Nanobody mutations against a bacterial MarR family protein

The target was a bacterial MarR family protein, with this sequence: MSMTKLAGAKPSTAKVAGEESRTVASANWTFMTNHTHVLLSLYRQPDQRLRDVAVAVGITERMVQRVVAELVEANYLMITKQGRCNRYTVNANLQLRHPLEKHHKIGELLDLLSLDPGDDQA

The starting nanobody, numbered sequentially along its chain like the target: EVKLVESGGGLVQPGGSLRLSCAASGSISNFDDIGWYRQTPGKQRDLVADIMSFGVTFYGDSVKGRFTISRDNTKNTVYLQMNSLKPEDTAVYYCYGEDKSDEEYWGQGTQVTVSS

Here is the predicted structure of the unmutated complex.
Amino acid sequence: MSMTKLAGAKPSTAKVAGEESRTVASANWTFMTNHTHVLLSLYRQPDQRLRDVAVAVGITERMVQRVVAELVEANYLMITKQGRCNRYTVNANLQLRHPLEKHHKIGELLDLLSLDPGDDQA
Amino acid sequence: EVKLVESGGGLVQPGGSLRLSCAASGSISNFDDIGWYRQTPGKQRDLVADIMSFGVTFYGDSVKGRFTISRDNTKNTVYLQMNSLKPEDTAVYYCYGEDKSDEEYWGQGTQVTVSS
């Protein structure tokens, strides 16, 4: 979680300034989109609540809901009821959507990302 | 406290239609899921239909293609349109909801009887 730090510039005596009036924002981009992150979270834990997905991905629950709806509409994700709980299933054999990626399946990407040691949350 | 009240049940001949309504005393936008379960004597309650807050719907296998769930947020009401009814659809139908705090709400049930 470490990024460009303004503190690295000097011992800052500008306290509060860093909270609201100071932009501490770094170029906080990631290689994968929110769609990939939501899909990965549900791939790993198919029966979690969407509020938990929101925490894991770092976006609002409303944004998770929109992403899930888009994934379901595009048939990458199916939702079923298991008792009264929702369970999420990824359609792993579908191709990726971008022309640069279309020869690969979504399952290949998610499996690659799931093998990383950093999936020990829960 | 939110209350769910079903209406629209009754007796109908096979092949007929009924529309159930579930009125909520509070905003149905507070439910992550809301819908219908049904129960025959001696059996567990089975999913009939469910709709999520963002519009995704679910149906039990035996009712797909015949039943349609919908919601009207302005009336705080969820509807179940039941077409092509069969004797096997005879049951008590319960409105069910689960809010964002994981609290479960059940209505009192309405009887649907499909008999020739």

All structures and binding outcomes here were estimated by computation, and none was measured.

Trial 1 introduced D50E, F54M and E98K into the starting nanobody. In CDR2, D50 had formed a salt bridge with target K81, and F54 had rested against the target's helical residues L50, Q65, V68 and A69. In CDR3, E98 had paired with target R49. Predicted affinity was higher, and the variant became the current lead. E50 kept the K81 bridge, M54 covered the same patch apart from L50, and K98 hydrogen-bonded to the backbone of target R84. The flexible methionine or the new backbone bond may have helped, but their effects could not be separated.

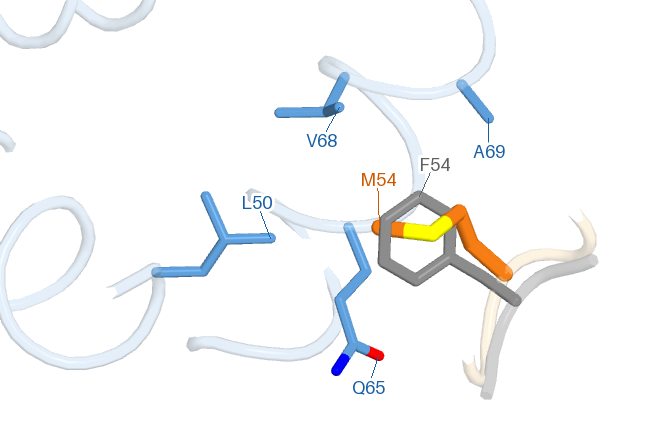
F54M beside target L50, Q65, V68 and A69, with the old side chain in gray, the new one in orange and target residues in blue. Throughout, dashed lines are the polar contacts of just the one model drawn; the text counts only contacts that most of the models share.

Trial 2 combined E50D, a return to the original residue, with S101D in CDR3. E50 had been paired with target K81, while S101 had only grazed target R51. Predicted binding was greatly improved, and both mutations were carried forward. D50 again lay snugly against K81 while keeping the salt bridge. D101 formed salt bridges with target R49 and R51, although binder D102 lost its own bridge to R49. An acid well placed between these arginines was a plausible source of the gain, perhaps aided by the fit of the shorter side chain at 50.

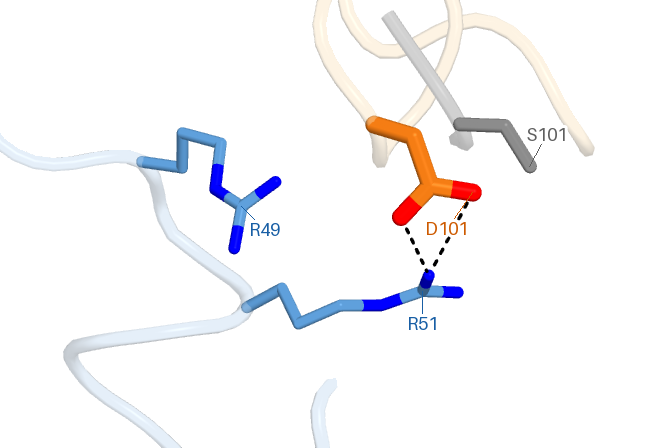
S101D with target R49 and R51.

Trial 3 tested D50Y, K100R and D102N. Besides the pairing of D50 with target K81, this involved CDR3, where K100 had touched target R51 and bridged to E61, and D102 had leaned on target R49. The variant was far inferior by the score and was dropped. It could not be placed reliably on the target, so its contacts were unknown. Replacing a small acid with a bulky neutral ring beside K81 was the likeliest problem on chemical grounds.

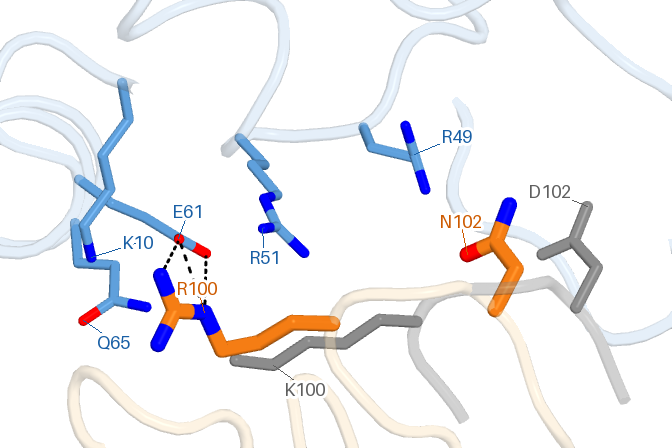
K100R and D102N near target R49, R51, E61 and Q65.

Trial 4 made S53F and F58L in CDR2 and Y96R in CDR3. S53 had hydrogen-bonded to target Q65, F58 had lain along the target strand from I79 to K81, and Y96 had rested against target R84. These mutations were predicted to diminish binding and were not kept. The nanobody shifted on the target. F53 touched L50, Q65 and V68 without the hydrogen bond, L58 no longer reached T80, and R96 came near the like charge of K81. Binder D33 and M52 also lost target N86, suggesting that the added hydrophobic contact did not make up for the disturbance elsewhere.

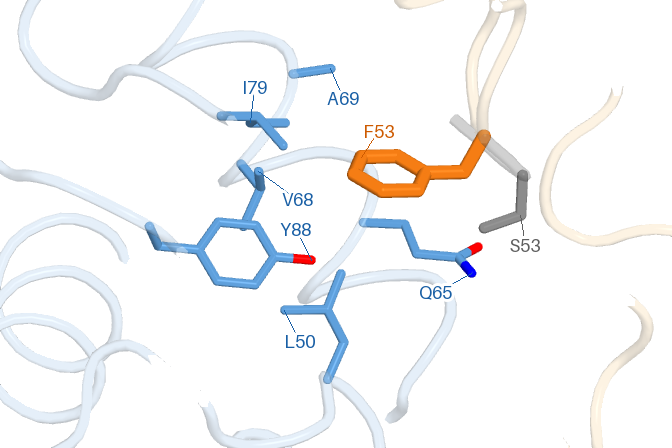
S53F among target L50, Q65, V68, A69, I79 and Y88.

In trial 5 the mutations were M52Q, Y96W and E104Q. M52 in CDR2 had sat against target I79 and N86, while Y96 and E104 in CDR3 had both touched target R84, the latter through a salt bridge. Predicted affinity was much lower, so the current lead stayed. No dependable model of the complex emerged. A polar amide beside I79, a larger ring beside R84 and the loss of the arginine's acidic partner could each have contributed.

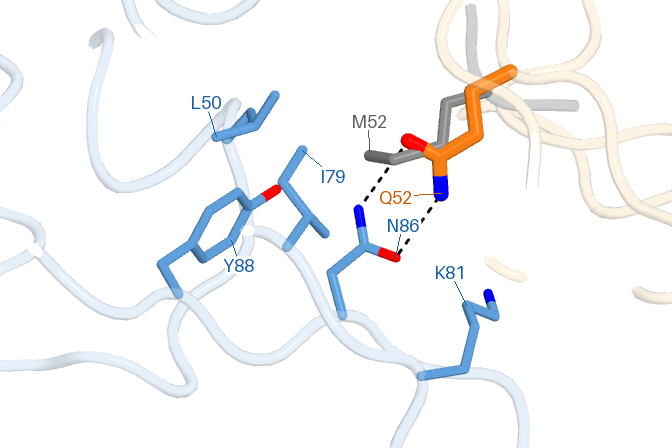
M52Q with target L50, I79, K81, N86 and Y88.

Trial 6 paired K100R with D102W. K100 had touched target R51 and formed a salt bridge with E61, and D102 had contacted target R49 without bridging to it. The pair was predicted to boost binding, and this design became the current lead. R100 kept the E61 bridge despite lying near the positive R51, and W102 spread across the target loop residues Q48 and R49. Binder D101 gave up its bridge to R49, while binder D32 gained contact with target L50. The broad indole ring probably suited the long side chains of that loop. The result also suggested that K100R had not been the main liability in trial 3.

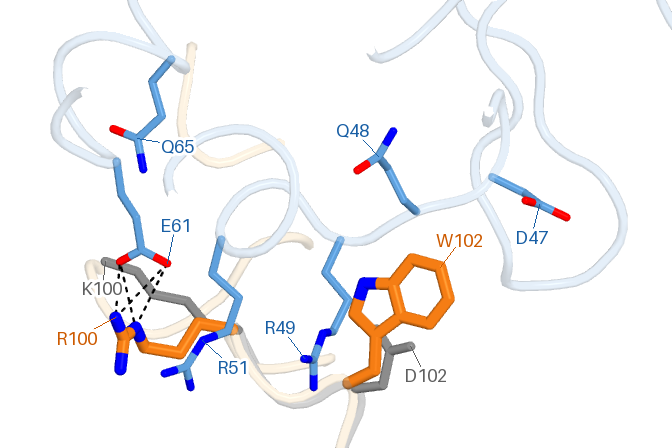
K100R and D102W with target D47, Q48, R49, R51, E61 and Q65.

Trial 7 tried F58H and Y96S, replacing the rings that had lain against the target's I79 to K81 strand and R84, respectively. Predicted binding was reduced, and neither mutation was retained. H58 hydrogen-bonded to the backbone of I79 but lost T80, and S96 hydrogen-bonded to R84. Binder W106 lost contact with R84, and binder K98 came close to the like charge of target K81. The new hydrogen bonds apparently did not repay the loss of aromatic surface.

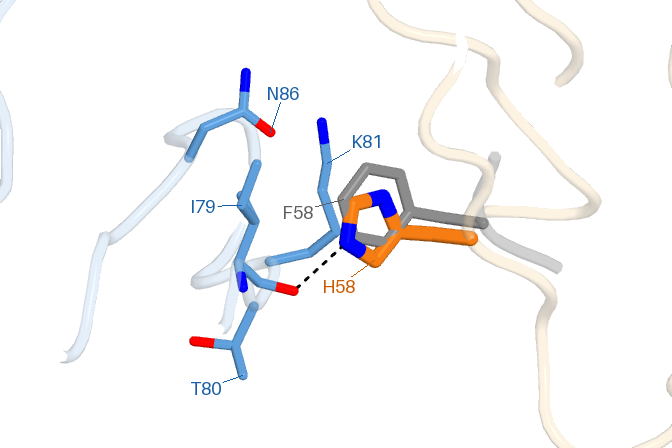
F58H beside target I79, T80, K81 and N86.

Trial 8 brought in V56Y and K98L. V56 in CDR2 had touched target I79, and K98 had hydrogen-bonded to the backbone of target R84. The design was far inferior by the score and was set aside. Y56 reached target V72 as well as I79, and L98 lay against target C85, with no backbone bond. Binder D32, D50 and S53 lost close contact with target L50, K81 and Q65, respectively. The missing hydrogen bond, or a tyrosine large enough to unsettle its neighbors, may have been responsible.

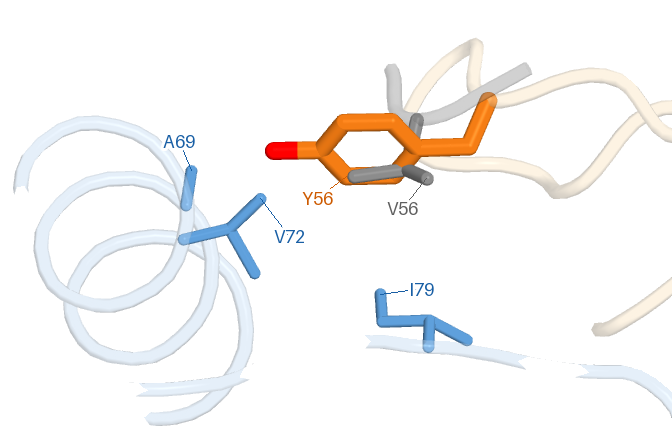
V56Y with target A69, V72 and I79.

For trial 9, Y96H was combined with R100E. Y96 had rested on target R84, and R100 had bridged to target E61 while lying near R51. Predicted affinity was lower, leaving the current lead in place. H96 still touched R84, but E100 now faced the negative charge of E61, as did binder D32. Turning an attractive pair into a repulsive one was the simplest explanation, though the smaller ring at 96 may have added to the cost.

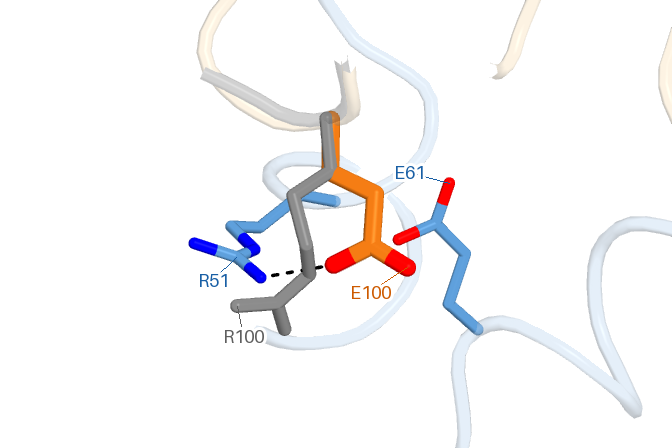
R100E between target R51 and E61.

Trial 10 made Y96R and E104D, at positions that had met target R84 through ring contact and a salt bridge, respectively. The mutations were predicted to diminish binding sharply and were discarded. R96 touched R84 and hydrogen-bonded to its backbone, while D104 had no lasting contact with the target. Aspartate, one carbon shorter than glutamate, seemed unable to reach, leaving R84 with a positive neighbor and without that acidic partner.

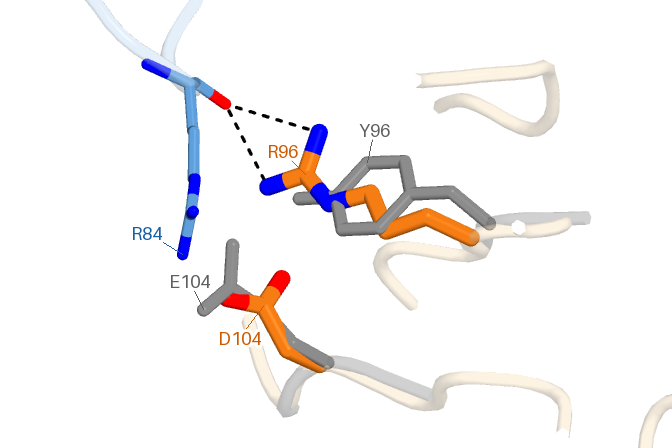
Y96R and E104D around target R84.

Trial 11 tested D32Y in CDR1 together with D101G. D32 had touched target L50, and D101 had formed a salt bridge with target R51. Predicted binding was greatly reduced, and the variant was dropped. Its position on the target was too uncertain for contacts to be read. Glycine necessarily removed the charge pair and may have loosened CDR3, while tyrosine may have been too large for the space beside L50.

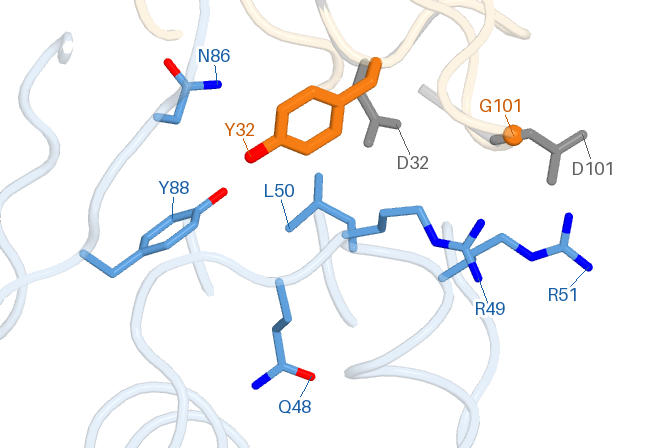
D32Y and D101G, laid onto the earlier design's pose, with target Q48, R49, L50, R51, N86 and Y88.

Trial 12 introduced R100Y and W102N. R100 had paired with target E61, and W102 had covered target Q48 and R49. Predicted affinity was far lower, and neither mutation went forward. Y100 lay against R51 and E61 but could form no salt bridge, and N102 touched only R49. Binder M54 also lost target Q65. Relief from the like charge of R51 evidently did not offset the missing bridge and the smaller side chain at 102.

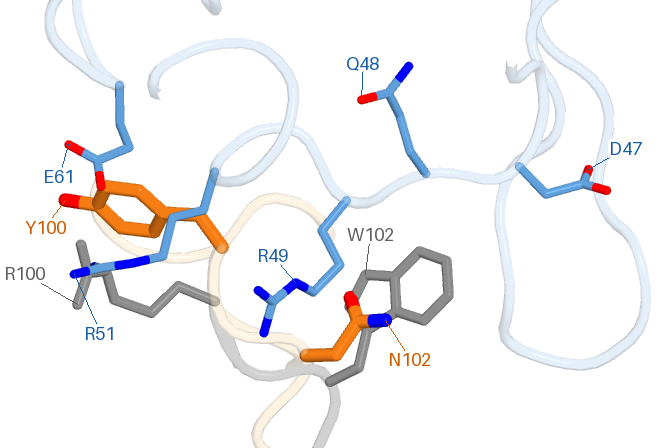
R100Y and W102N with target D47, Q48, R49, R51 and E61.

The mutations in trial 13 were M54K and K98L. M54 had rested on target Q65, V68 and A69, and K98 had bonded to the backbone of target R84. This variant was markedly inferior by the score, so the current lead was kept. No trustworthy binding arrangement was found. A charged lysine would be expected to suit the largely nonpolar helical patch poorly, but K98L had also been part of the large predicted loss in trial 8, so either could have been at fault.

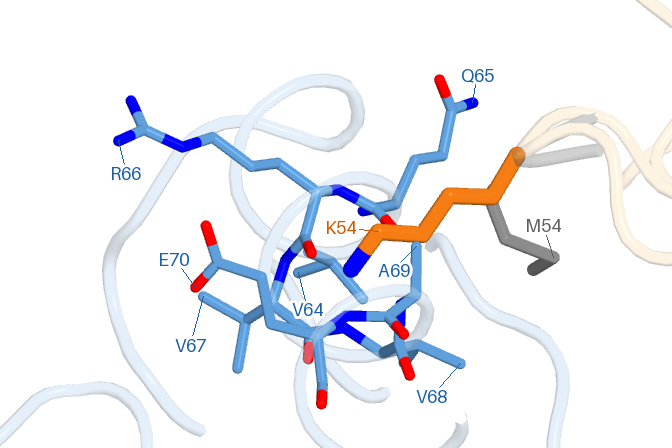
M54K, laid onto the earlier design's pose, along target V64 to E70.

Trial 14 combined M54H with Y96Q, changing the residues that had lain on the target's Q65, V68 and A69 patch and against its R84. The pair was predicted to diminish binding greatly and was not adopted. The model gave no reliable placement for the nanobody. Both mutations put more polar side chains where hydrophobic or aromatic ones had been, which may have weakened both sites at once.

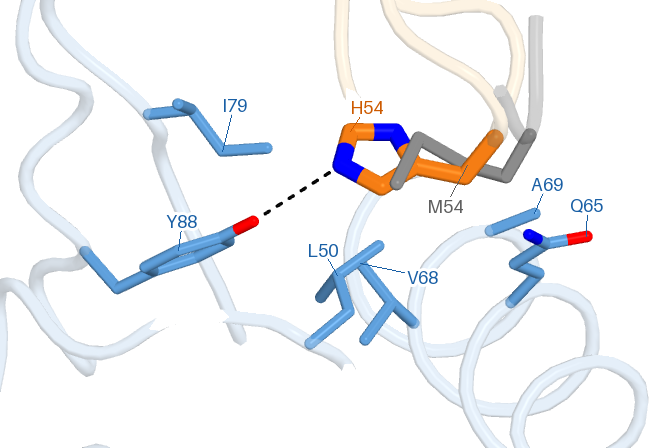
M54H near target L50, Q65, V68, A69, I79 and Y88.

Trial 15 made D33R in CDR1 and D50G in CDR2. Both aspartates had formed salt bridges with target K81, and D33 had also hydrogen-bonded to target N86. Predicted binding was severely reduced, and the current lead stood. The complex could not be modelled with confidence. The likely reason was electrostatic, since K81 lost its acidic partners and was offered a positive charge instead.

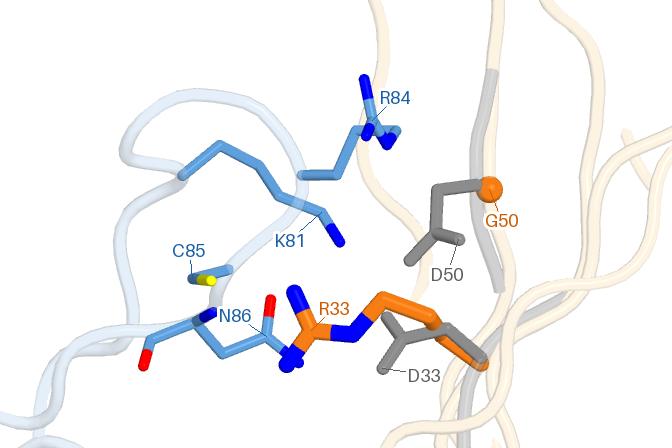
D33R and D50G, laid onto the earlier design's pose, with target K81, R84, C85 and N86.

Trial 16 tried D33E, D101E and E104A. These acids had paired with target K81, R51 and R84, respectively, with D33 also bonded to target N86. Predicted affinity was much lower, and the mutations were dropped. Again there was no dependable structure to inspect. Alanine could not maintain the R84 bridge, and the longer glutamates may have fitted poorly despite keeping the charge, although the trial could not show that side chain length mattered.

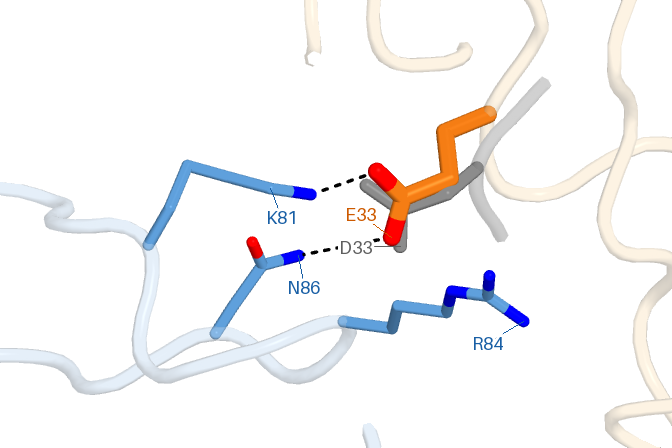
D33E with target K81, R84 and N86.

In trial 17, M52F was paired with R100Y. M52 had fitted against target I79 and N86, and R100 had bridged to target E61. The result was far inferior by the score and was not carried forward. How this variant would sit on the target remained unresolved. R100Y removed the charge pair, as in trial 12, and a rigid phenyl ring may have fitted badly where the flexible methionine had been.

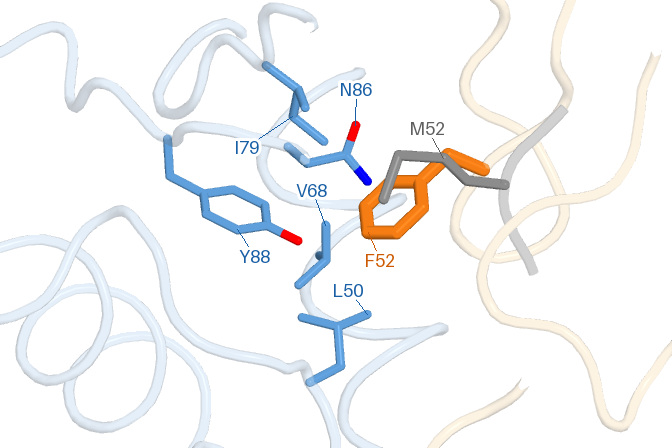
M52F among target L50, V68, I79, N86 and Y88.

Trial 18 combined Y96R with D101G. Y96 had lain against target R84, and D101 had paired with target R51. Predicted binding was greatly reduced, so the current lead was retained. R96 touched R84 and hydrogen-bonded to its backbone, but sat near the positive charges of both R84 and target K81. G101 made a backbone hydrogen bond to target R49 and had no bridge to R51. Adding a positive charge and removing a negative one probably both worked against binding to this basic surface.

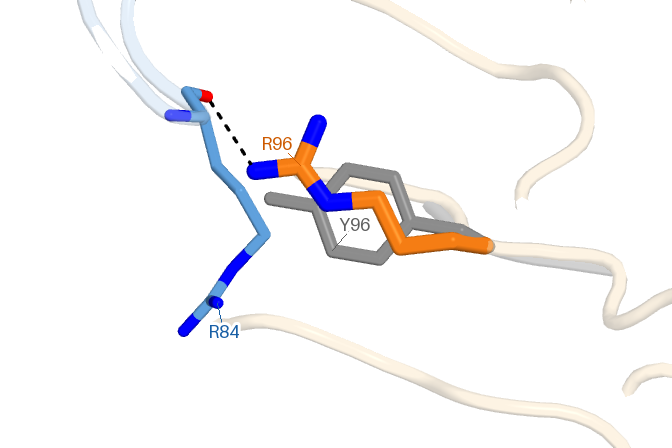
Y96R beside target R84.

The best design overall came from trial 6. It differed from the start by F54M, E98K, K100R, S101D and D102W, and had much higher predicted affinity and a confidently modelled interface. Its sequence was: EVKLVESGGGLVQPGGSLRLSCAASGSISNFDDIGWYRQTPGKQRDLVADIMSMGVTFYGDSVKGRFTISRDNTKNTVYLQMNSLKPEDTAVYYCYGKDRDWEEYWGQGTQVTVSS

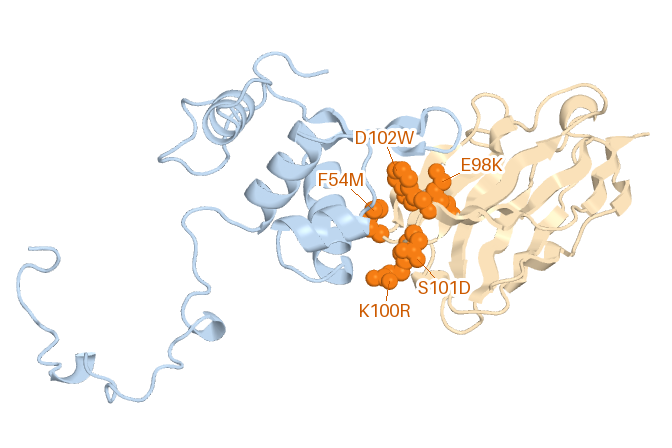
The final complex, with the target in pale blue, the binder in pale orange and side chains that differ from the start as orange spheres.

The predictions favored a binder that met the target's basic residues with well-placed acids: D33 and D50 for target K81, D101 for target R51, and the longer E104 for target R84. Binder Y37, Y96 and W106 also surrounded R84 with aromatic rings, and K98 bonded to its backbone. Target E61 was best served by lysine or arginine at binder position 100, and the target's Q48 and R49 loop by tryptophan at 102. In CDR2, the favored side chains were hydrophobic M52, V56 and F58 around target I79, a small polar S53 for target Q65, and M54 on the helical patch at target V68 and A69.

Predicted binding suffered in variants that removed these salt bridges, replaced Y96 (especially with arginine), put an acid at 100, made 52 or 54 polar, or placed bulky rings at 32, 50, 52, 53 or 56. Extra hydrogen bonds or hydrophobic contacts did not rescue variants that gave up established ones. Because every trial changed more than one residue, these preferences were inferred from combinations of mutations.